Interviewer: The target is Protein NATD1 from Mirini, possibly just one domain of it.

Target sequence: MNCGKLFSSLSSVLRSVCQPISFSRVLELIEHDVQNRRFNMTLPSDTAYVEYFEANGFINLHHIFVPQRYRTIGIGQDLAREVLEYCVENNIKVILSCPYLVTFYKQHPYPQFKKIVKGVVNVKRK

Starting binder: NEAFLAALEELAREFSKHKKARRQIDFLKREFEEEGGGSMSSEERRRYSRFIRRIVRRVEEEQ

Modelled complex:
């Protein structure tokens, strides 16, 4: 729909850099690649993604990949949040076995995430 | 293409209190400069635009 209230207050600057994106599906920043069982985040020069297995009516989010050059600017946090938000919006039940996503979920215990997170696998990562 | 860099610099100043947004904008500036700062294909422009919209969305959610 729009880039929000902040975007309208910065309209002249953002119009010069923010190219038109169709309002039909433009605000979905995550691509669900069903065939390859991935959620893709397209970056300027690469792609970050979360991979899953299908199991028993759930999807098991087991692996996150962020290109090395993007790892210091918070892309992993954005990707984790956006994938979980996508699952909430589409009522997709998930199991979290990726250590990064488990940590993210524990650090952001929002009620809407709890509704769709049906399991967390024990992980030993820092 | 100095206009694109100037717009990114303005966004960085506008979001100065949003540390992650600033890092992401500064990163975009470096990416753009490393590619020579020349004309972008429509796909490249769309990728940059999507990244910028993600940054703005995150800042708005922090309001």
């Amino acid at each position: 729909m729009n880039c929000g209230k902040l975007f309208s207050s910065l309209s002249s600057v953002l119009r010069s850099v923010c190219q038109p994106i169709s309002f039909s599906r433009v605000l979905e920043l995550i691509e669900h690649d069903v065939q390859n069982r991935r959620f893709n985040m397209t970056l300027p020069s690469d792609t970050a993604y979360v991979e899953y297995f299908e199991a028993n009516g759930f999807i098991n989010l087991h692996h996150i990949f962020v290109p090395q050059r993007y790892r210091t600017i918070g892309i992993g946090q954005d990707l984790a949040r956006e994938v979980l938000e996508y699952c909430v919006e589409n009522n997709i039940k998930v199991i979290l076995s990726c250590p990064y996503l488990v940590t993210f979920y524990k650090q952001h215990p929002y009620p809407q995430f709890k509704k769709i997170v049906k399991g967390v696998v024990n992980v030993k990562r820092k | 293409n100095e206009a694109f860099l100037a717009a990114l610099e303005e966004l960085a100043r506008e979001f100065s209190k949003h540390k992650k947004a600033r890092r992401q904008i500064d990163f975009l500036k470096r990416e753009f400069e490393e590619e020579g700062g020349g004309s972008m294909s429509s796909e490249e422009r769309r990728r940059y635009s999507r990244f910028i919209r993600r940054i703005v969305r995150r800042v708005e959610e922090e309001q």

None of these binders has been made or tested, so every structure and binding effect is a prediction.

The first mutant puts methionine in place of the binder's Arg45 and lysine in place of Ser49. What happens?

Designer: Arg45 has no lasting contact, while Ser49 hydrogen-bonds to the target's Val17 backbone and touches Cys18. Predicted affinity increases, making this the running best. Met45 stays free, Lys49 lies against Val17, and the binder's Ala7 reaches the target's Leu14. Better nonpolar contact may explain it, though neither mutation is isolated.

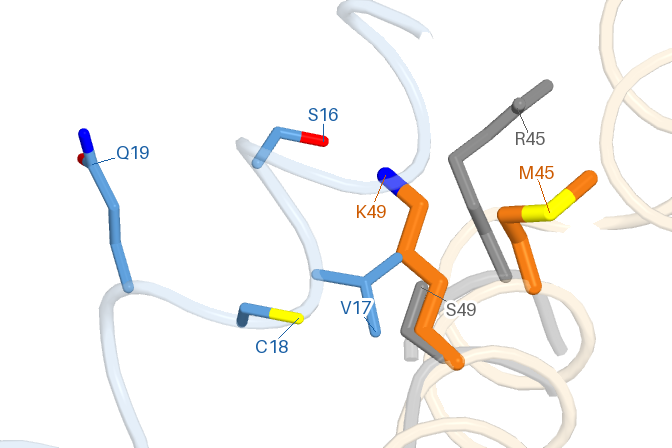
Lysine at 49 and methionine at 45, with target residues Ser16 to Gln19; old side chains are gray, new ones orange and the target's blue. Each close-up shows one of several predicted models, with close polar atoms joined by dashes; the text counts only contacts that most of the models share.

Interviewer: What about alanine in place of Glu31 and leucine in place of Glu33?

Designer: Glu31 forms a salt bridge with the target's Arg69; Glu33 has no steady partner. This is expected to be a stronger binder and becomes the running best, retaining the earlier mutations. Neither new residue touches the target, and the binder's Glu34 also leaves Arg69. However, its Glu44 now meets the target's Pro44 and hydrogen-bonds to Ser45, suggesting a better fit along that loop.

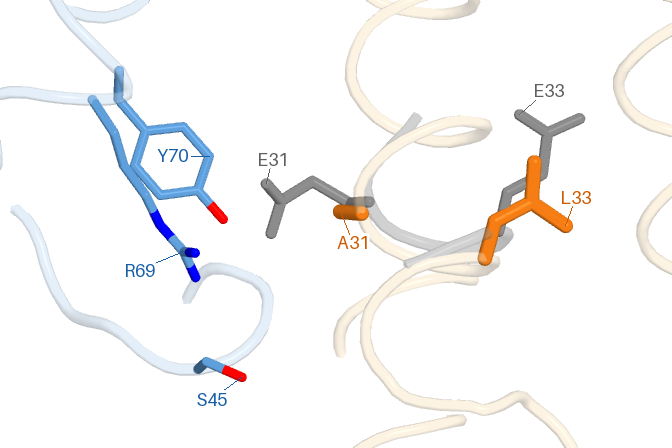
Alanine at 31 and leucine at 33, with the target's Ser45, Arg69 and Tyr70.

Interviewer: And leucine in place of Ala7, with lysine in place of Arg50?

Designer: Ala7 touches the target's Val13 and Leu14; Arg50 rests on Leu29 and hydrogen-bonds to Thr42. Predicted affinity is about unchanged, so the running best stays. Leu7 meets Leu14 and Val17, while Lys50 keeps only Leu29. The Thr42 bond seems dispensable, unless the changes offset each other.

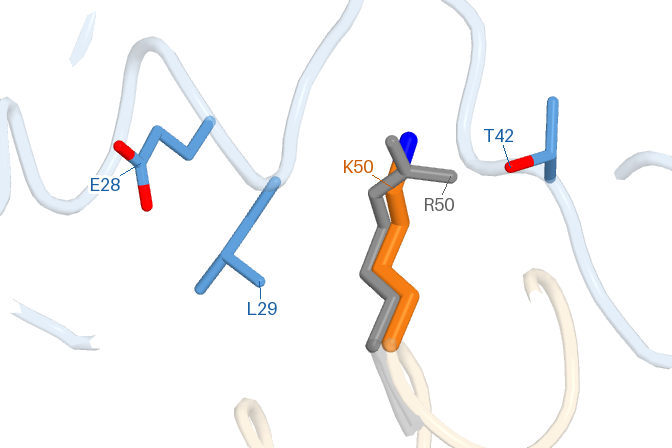
Lysine at 50, with the target's Glu28, Leu29 and Thr42.

Interviewer: Suppose we put arginine in place of Lys20 and alanine in place of Glu35.

Designer: Lys20 bonds to the target's Gly74 backbone and pairs with Asp78; Glu35 hydrogen-bonds to Ser45. The predicted loss is large, and no reliable binding arrangement emerges. Arginine's broader tip may fit poorly, and alanine cannot make the side-chain bond.

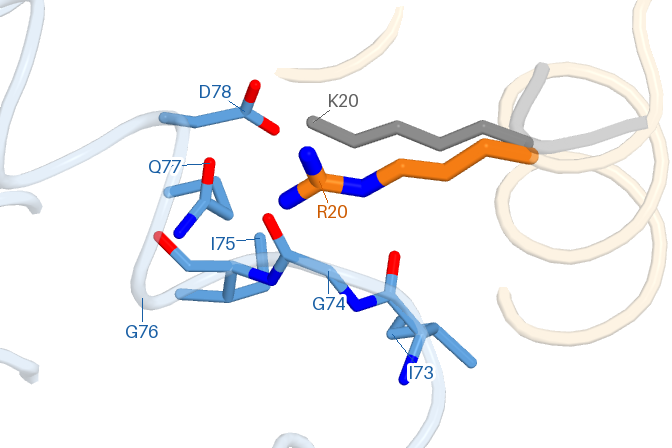
Arginine at 20, overlaid on the earlier pose, with target residues Ile73 to Asp78.

Interviewer: How about arginine in place of Leu11 and glutamate in place of Lys49?

Designer: They rest on the target's Leu14 and Val17, respectively. The pair is expected to hurt. Neither replacement holds a contact, and the binder's Ala7 loses Leu14. This greasy target helix probably favors the original hydrocarbon contacts.

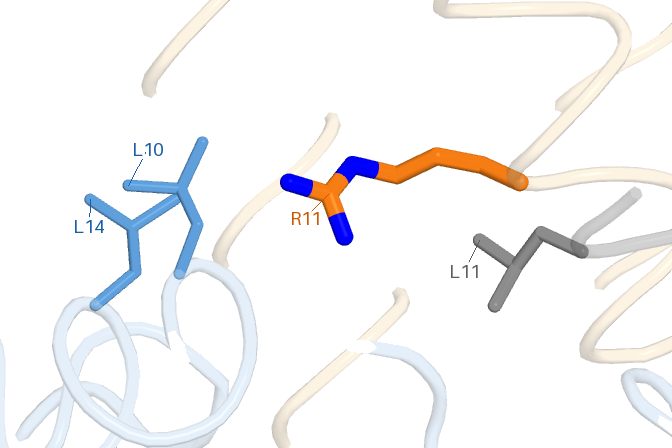
Arginine at 11, with the target's Leu10 and Leu14.

Interviewer: What comes of tyrosine in place of Phe15 and leucine in place of Phe27?

Designer: Phe15 touches the target's Leu6, and Phe27 lies across Arg69, Tyr70 and Ile73. Predicted affinity decreases sharply, with the binder's placement left uncertain. Either the added hydroxyl or the loss of a broad ring could disrupt packing.

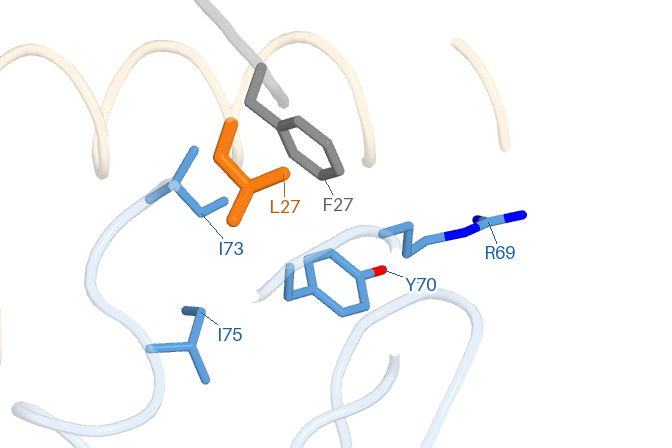
Leucine at 27, with the target's Arg69, Tyr70, Ile73 and Ile75.

Interviewer: Take valine in place of Glu10 and glutamine in place of Arg54.

Designer: Glu10 hydrogen-bonds to the target's Ser11. Arg54 bonds to the Leu29 backbone, touches Met41 and Asp78, and forms a salt bridge with Glu82. This is expected to be a much weaker binder. Val10 loses contact, Gln54 only packs against Leu29 and Met41, and the binder's Arg57 loses the target's Glu85. Removing positive charge beside this acidic helix is a plausible cause.

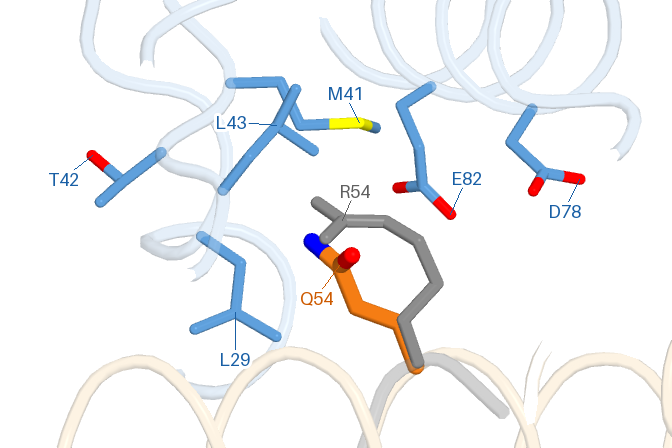
Glutamine at 54, with target residues including Leu29, Met41, Asp78 and Glu82.

Interviewer: What if we use tyrosine in place of Gln24 and lysine in place of Arg50?

Designer: Gln24 hydrogen-bonds to the target's Ile73 backbone and Asp78, while Arg50 engages Leu29 and Thr42. That is expected to hurt greatly, and the complex has no dependable model. Lys50 appeared earlier without a net cost, so I suspect tyrosine, whose ring cannot copy glutamine's bonding.

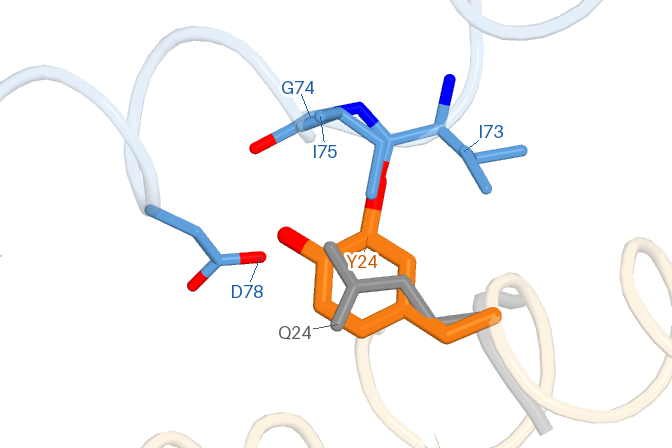
Tyrosine at 24, with the target's Ile73, Gly74, Ile75 and Asp78.

Interviewer: And aspartate in place of Glu35, with glutamate in place of Arg58?

Designer: Glu35 bonds to the target's Ser45, and Arg58 sits near the like-charged Arg81. There is a large predicted loss, with no trustworthy pose. Aspartate may fall short of Ser45, and Glu58 could trade repulsion from Arg81 for repulsion from the target's Asp78.

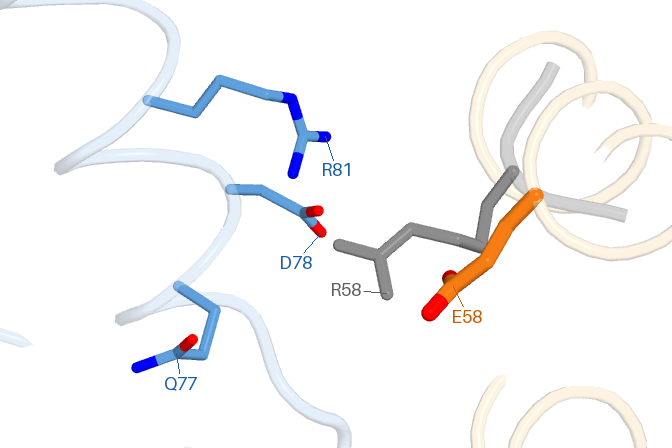
Glutamate at 58, with the target's Gln77, Asp78 and Arg81.

Interviewer: Consider arginine in place of Gln24 and leucine in place of Arg47.

Designer: Gln24 bonds to the target's Ile73 and Asp78. Arg47 lies along Thr42 to Pro44, bonding to the backbones of Leu43 and Asp46. Predicted affinity decreases steeply. Arg24 bonds to Ile73 and Gly74 and pairs with Asp78, but Leu47 keeps only the packing. The binder's Glu44 also loses contacts with the target's Pro44 and Ser45, so a loosened grip there may outweigh the new salt bridge.

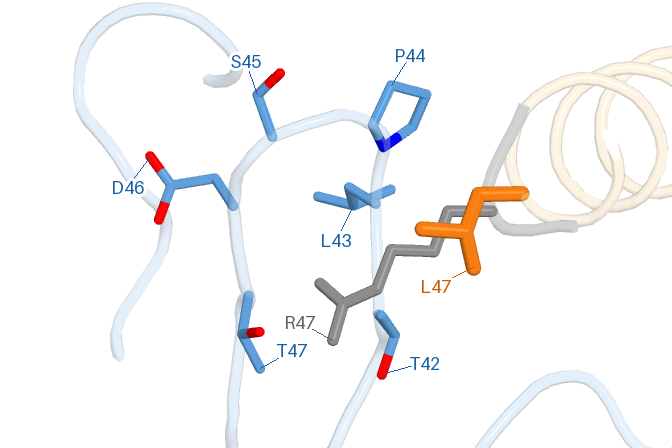
Leucine at 47, with target residues Thr42 to Thr47.

Interviewer: What about arginine in place of Gln24 alongside tryptophan in place of Glu35?

Designer: The originals bond to the target's Ile73 and Asp78, and to Ser45, respectively. A much weaker binder is expected, with no clear docking position. Both replacements are bulkier and might crowd their sites, but I cannot separate their effects.

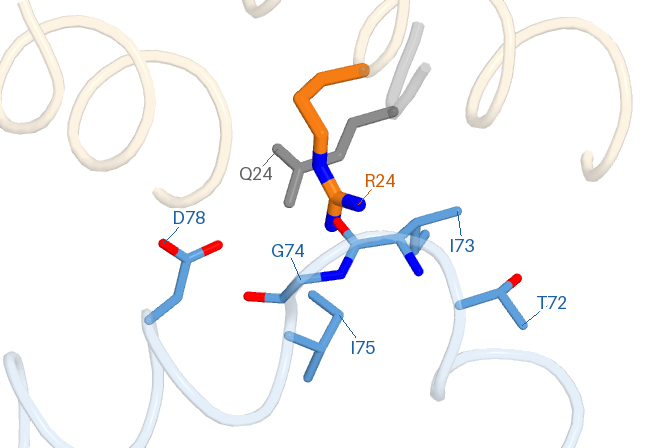
Arginine at 24, overlaid on the earlier pose, with the target's Thr72 to Ile75 and Asp78.

Interviewer: How does lysine in place of Ser16 fare with glutamine in place of Glu35?

Designer: Ser16, in a binder loop, makes no lasting contact; Glu35 bonds to the target's Ser45. The pair is expected to hurt badly. Lys16 stays free and Gln35 keeps the bond, yet the binder's Glu44 lets go of the target's Pro44 and Ser45. That may matter, though the mutated residues' own contacts don't explain the loss.

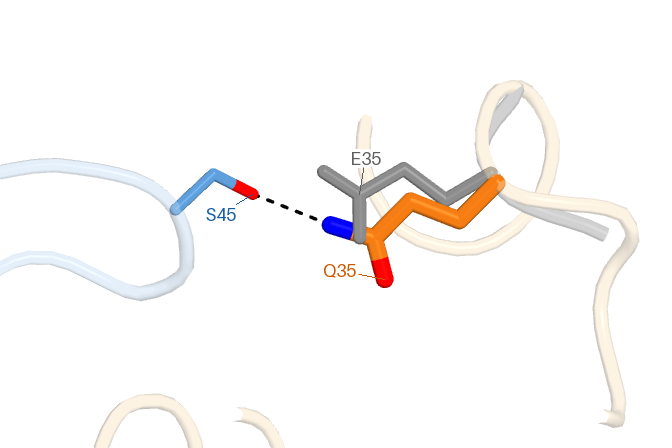
Glutamine at 35 by the target's Ser45, with the old binder overlaid on the new pose.

Interviewer: And glutamine in place of Ala7, with serine in place of Glu10?

Designer: Ala7 touches the target's Val13 and Leu14, and Glu10 bonds to Ser11. Predicted affinity holds roughly level, leaving the running best in place. Gln7 keeps Val13, which Ser10 just grazes. The Ser11 bonds look optional, which points toward position 54 in the earlier mutant containing Val10.

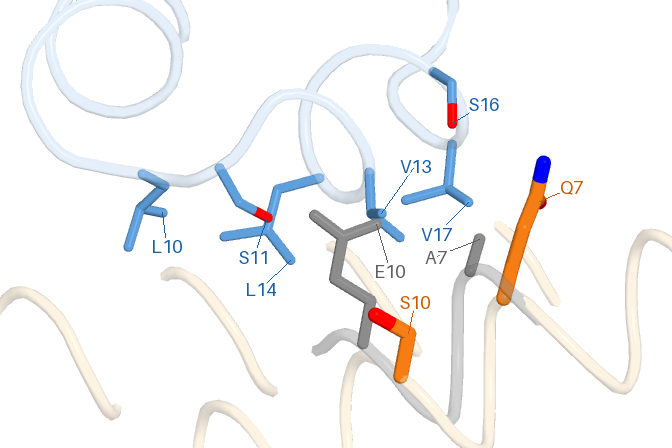
Glutamine at 7 and serine at 10, with target residues including Ser11, Val13 and Leu14.

Interviewer: Suppose we put leucine in place of both Tyr48 and Arg53.

Designer: Tyr48 rests against the target's Pro44, while Arg53 only brushes Cys18. The predicted loss is large, and where the binder sits becomes unclear. Aromatic rings pack well against proline, so losing tyrosine may be responsible, though Leu53 could contribute.

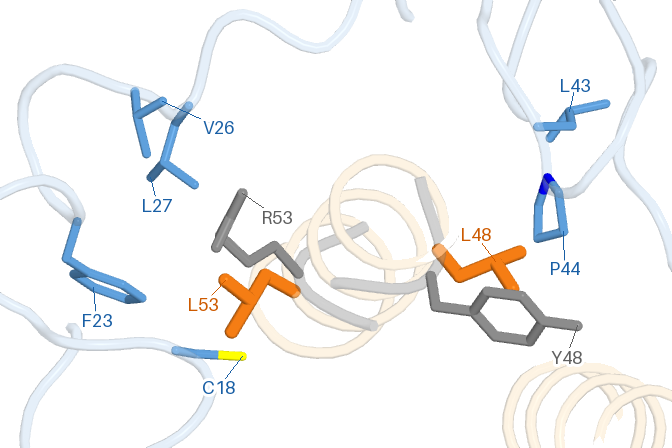
Leucines at 48 and 53, overlaid on the earlier pose, with target residues including Cys18 and Pro44.

Interviewer: What follows from valine in place of Ala7 and alanine in place of Arg47?

Designer: Ala7 meets the target's Val13 and Leu14; Arg47 grips the stretch from Thr42 to Asp46. Predicted affinity decreases. Val7 preserves its contacts, but Ala47 reaches only Pro44, and the binder's Arg50 loses the target's Leu29 and Thr42. Since position 7 has tolerated other changes, shortening Arg47 is the likelier cause.

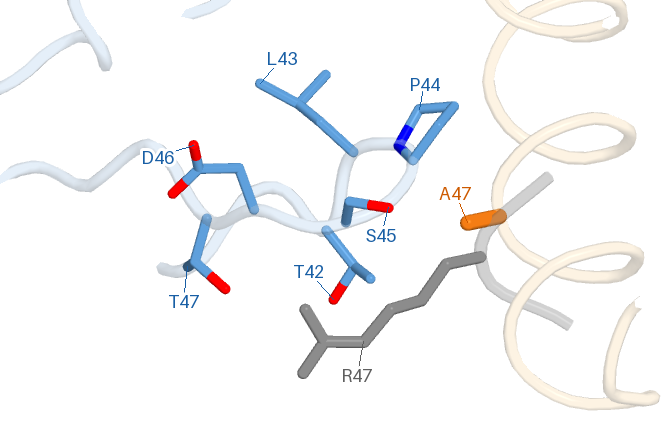
Alanine at 47, with target residues Thr42 to Thr47.

Interviewer: How about lysine in place of Arg50 and tyrosine in place of Phe51?

Designer: Arg50 contacts the target's Leu29 and Thr42, and Phe51 nestles against Leu43 and Ile75. This should be a far weaker binder, by prediction. Lys50 shifts to Glu28, Tyr51 trades Leu43 for Pro44, and the binder's Glu44 loses its loop contacts. With Lys50 tolerated before, a hydroxyl in this nonpolar site is the main suspect.

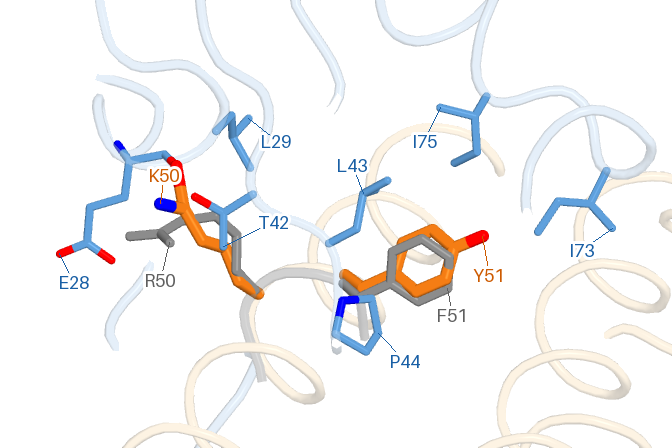
Tyrosine at 51 and lysine at 50, with target residues including Glu28, Leu43, Pro44 and Ile75.

Interviewer: Take proline in place of Lys20 and tyrosine in place of Arg58.

Designer: Lys20 holds the target's Gly74 and Asp78, while Arg58 lies near Arg81. Predicted affinity decreases greatly, and no convincing pose remains. Proline cannot form the salt bridge and may distort the binder's helix; tyrosine's share is unknown.

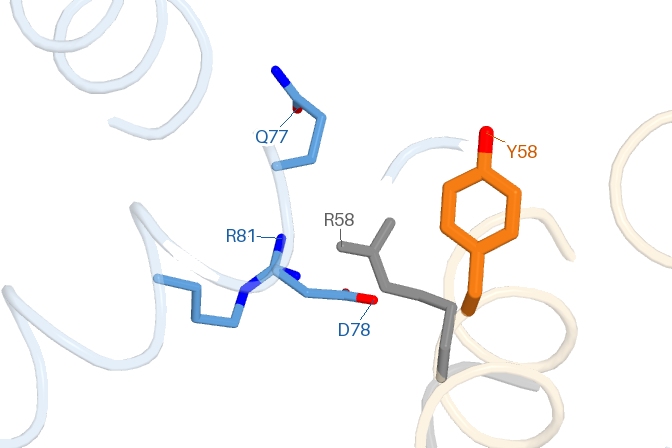
Tyrosine at 58, with the target's Gln77, Asp78 and Arg81.

Interviewer: And alanine in place of Glu35, with arginine in place of Glu60?

Designer: Glu35 bonds to the target's Ser45, and Glu60 touches Leu6. The result is a large predicted loss. The binder docks differently, with Ala35 against the target's Pro44 and Tyr70 and Arg60 out of contact. Glu35 may help set the orientation, although it never changes alone.

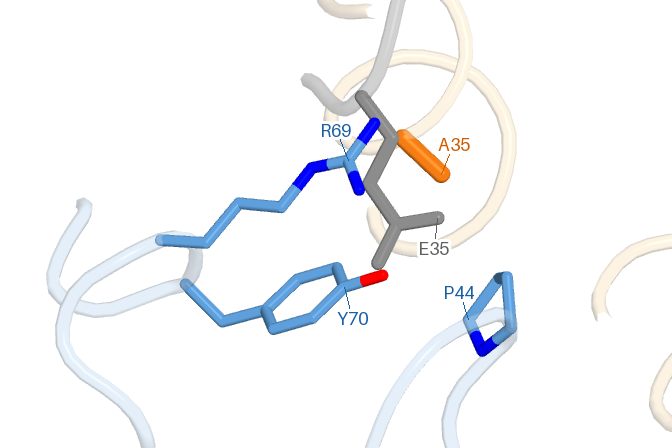
Alanine at 35 with the target's Pro44, Arg69 and Tyr70, the old binder overlaid on the new pose.

Interviewer: What about histidine in place of Phe27 and alanine in place of Glu61?

Designer: Phe27 covers the target's Arg69, Tyr70 and Ile73; Glu61 pairs with Arg81 near the like-charged Glu85. These are expected to hurt considerably. His27 keeps the same neighbors, Ala61 has none, and the binder's Glu44 leaves the target's Pro44 and Ser45. A smaller, more polar ring or the missing salt bridge could be responsible.

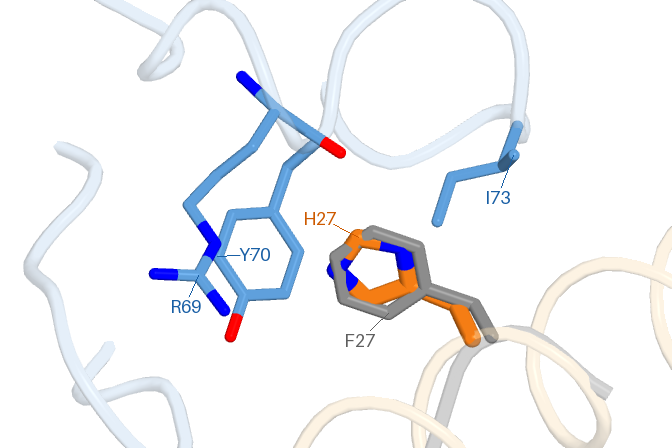
Histidine at 27, with the target's Arg69, Tyr70 and Ile73.

Interviewer: Which design comes out best overall?

Designer: The second mutant, carrying Ala31, Leu33, Met45 and Lys49. It is expected to be a much stronger binder than the start, and its interface is confidently modelled.

Its sequence is: NEAFLAALEELAREFSKHKKARRQIDFLKRAFLEEGGGSMSSEEMRRYKRFIRRIVRRVEEEQ

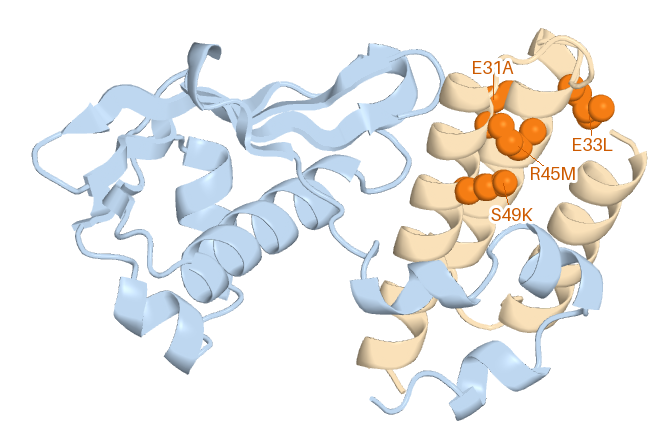
The final complex, with the target pale blue, the binder pale orange and side chains that differ from the start as orange spheres.

Interviewer: So what does this target want from a binder?

Designer: Mutations come in pairs here, so individual preferences are inferences. The predictions favor nonpolar contact from the binder's Leu11, Phe15 and the stem of Lys49 against the target's Leu14, Leu6 and Val17. They favor phenylalanine at 27 against the target's Tyr70 and Ile73, phenylalanine at 51 against Leu43 and Ile75, and tyrosine at 48 against Pro44.

Among polar contacts, they favor the binder's Lys20 and Gln24 by the target's Asp78, Arg54 by Glu82, and Glu61 by Arg81. The target's loop around Ser45 seems to want hydrogen bonds from the binder's Glu35, Glu44 and Arg47.

Binder positions 7, 10 and 50 appear more forgiving, and salt bridges to the target's Arg69 seem unnecessary. The predictions argue against making the phenylalanines smaller or more polar, enlarging Gln24, replacing Lys20 or Glu35, or removing the arginines at 47, 54 and 58.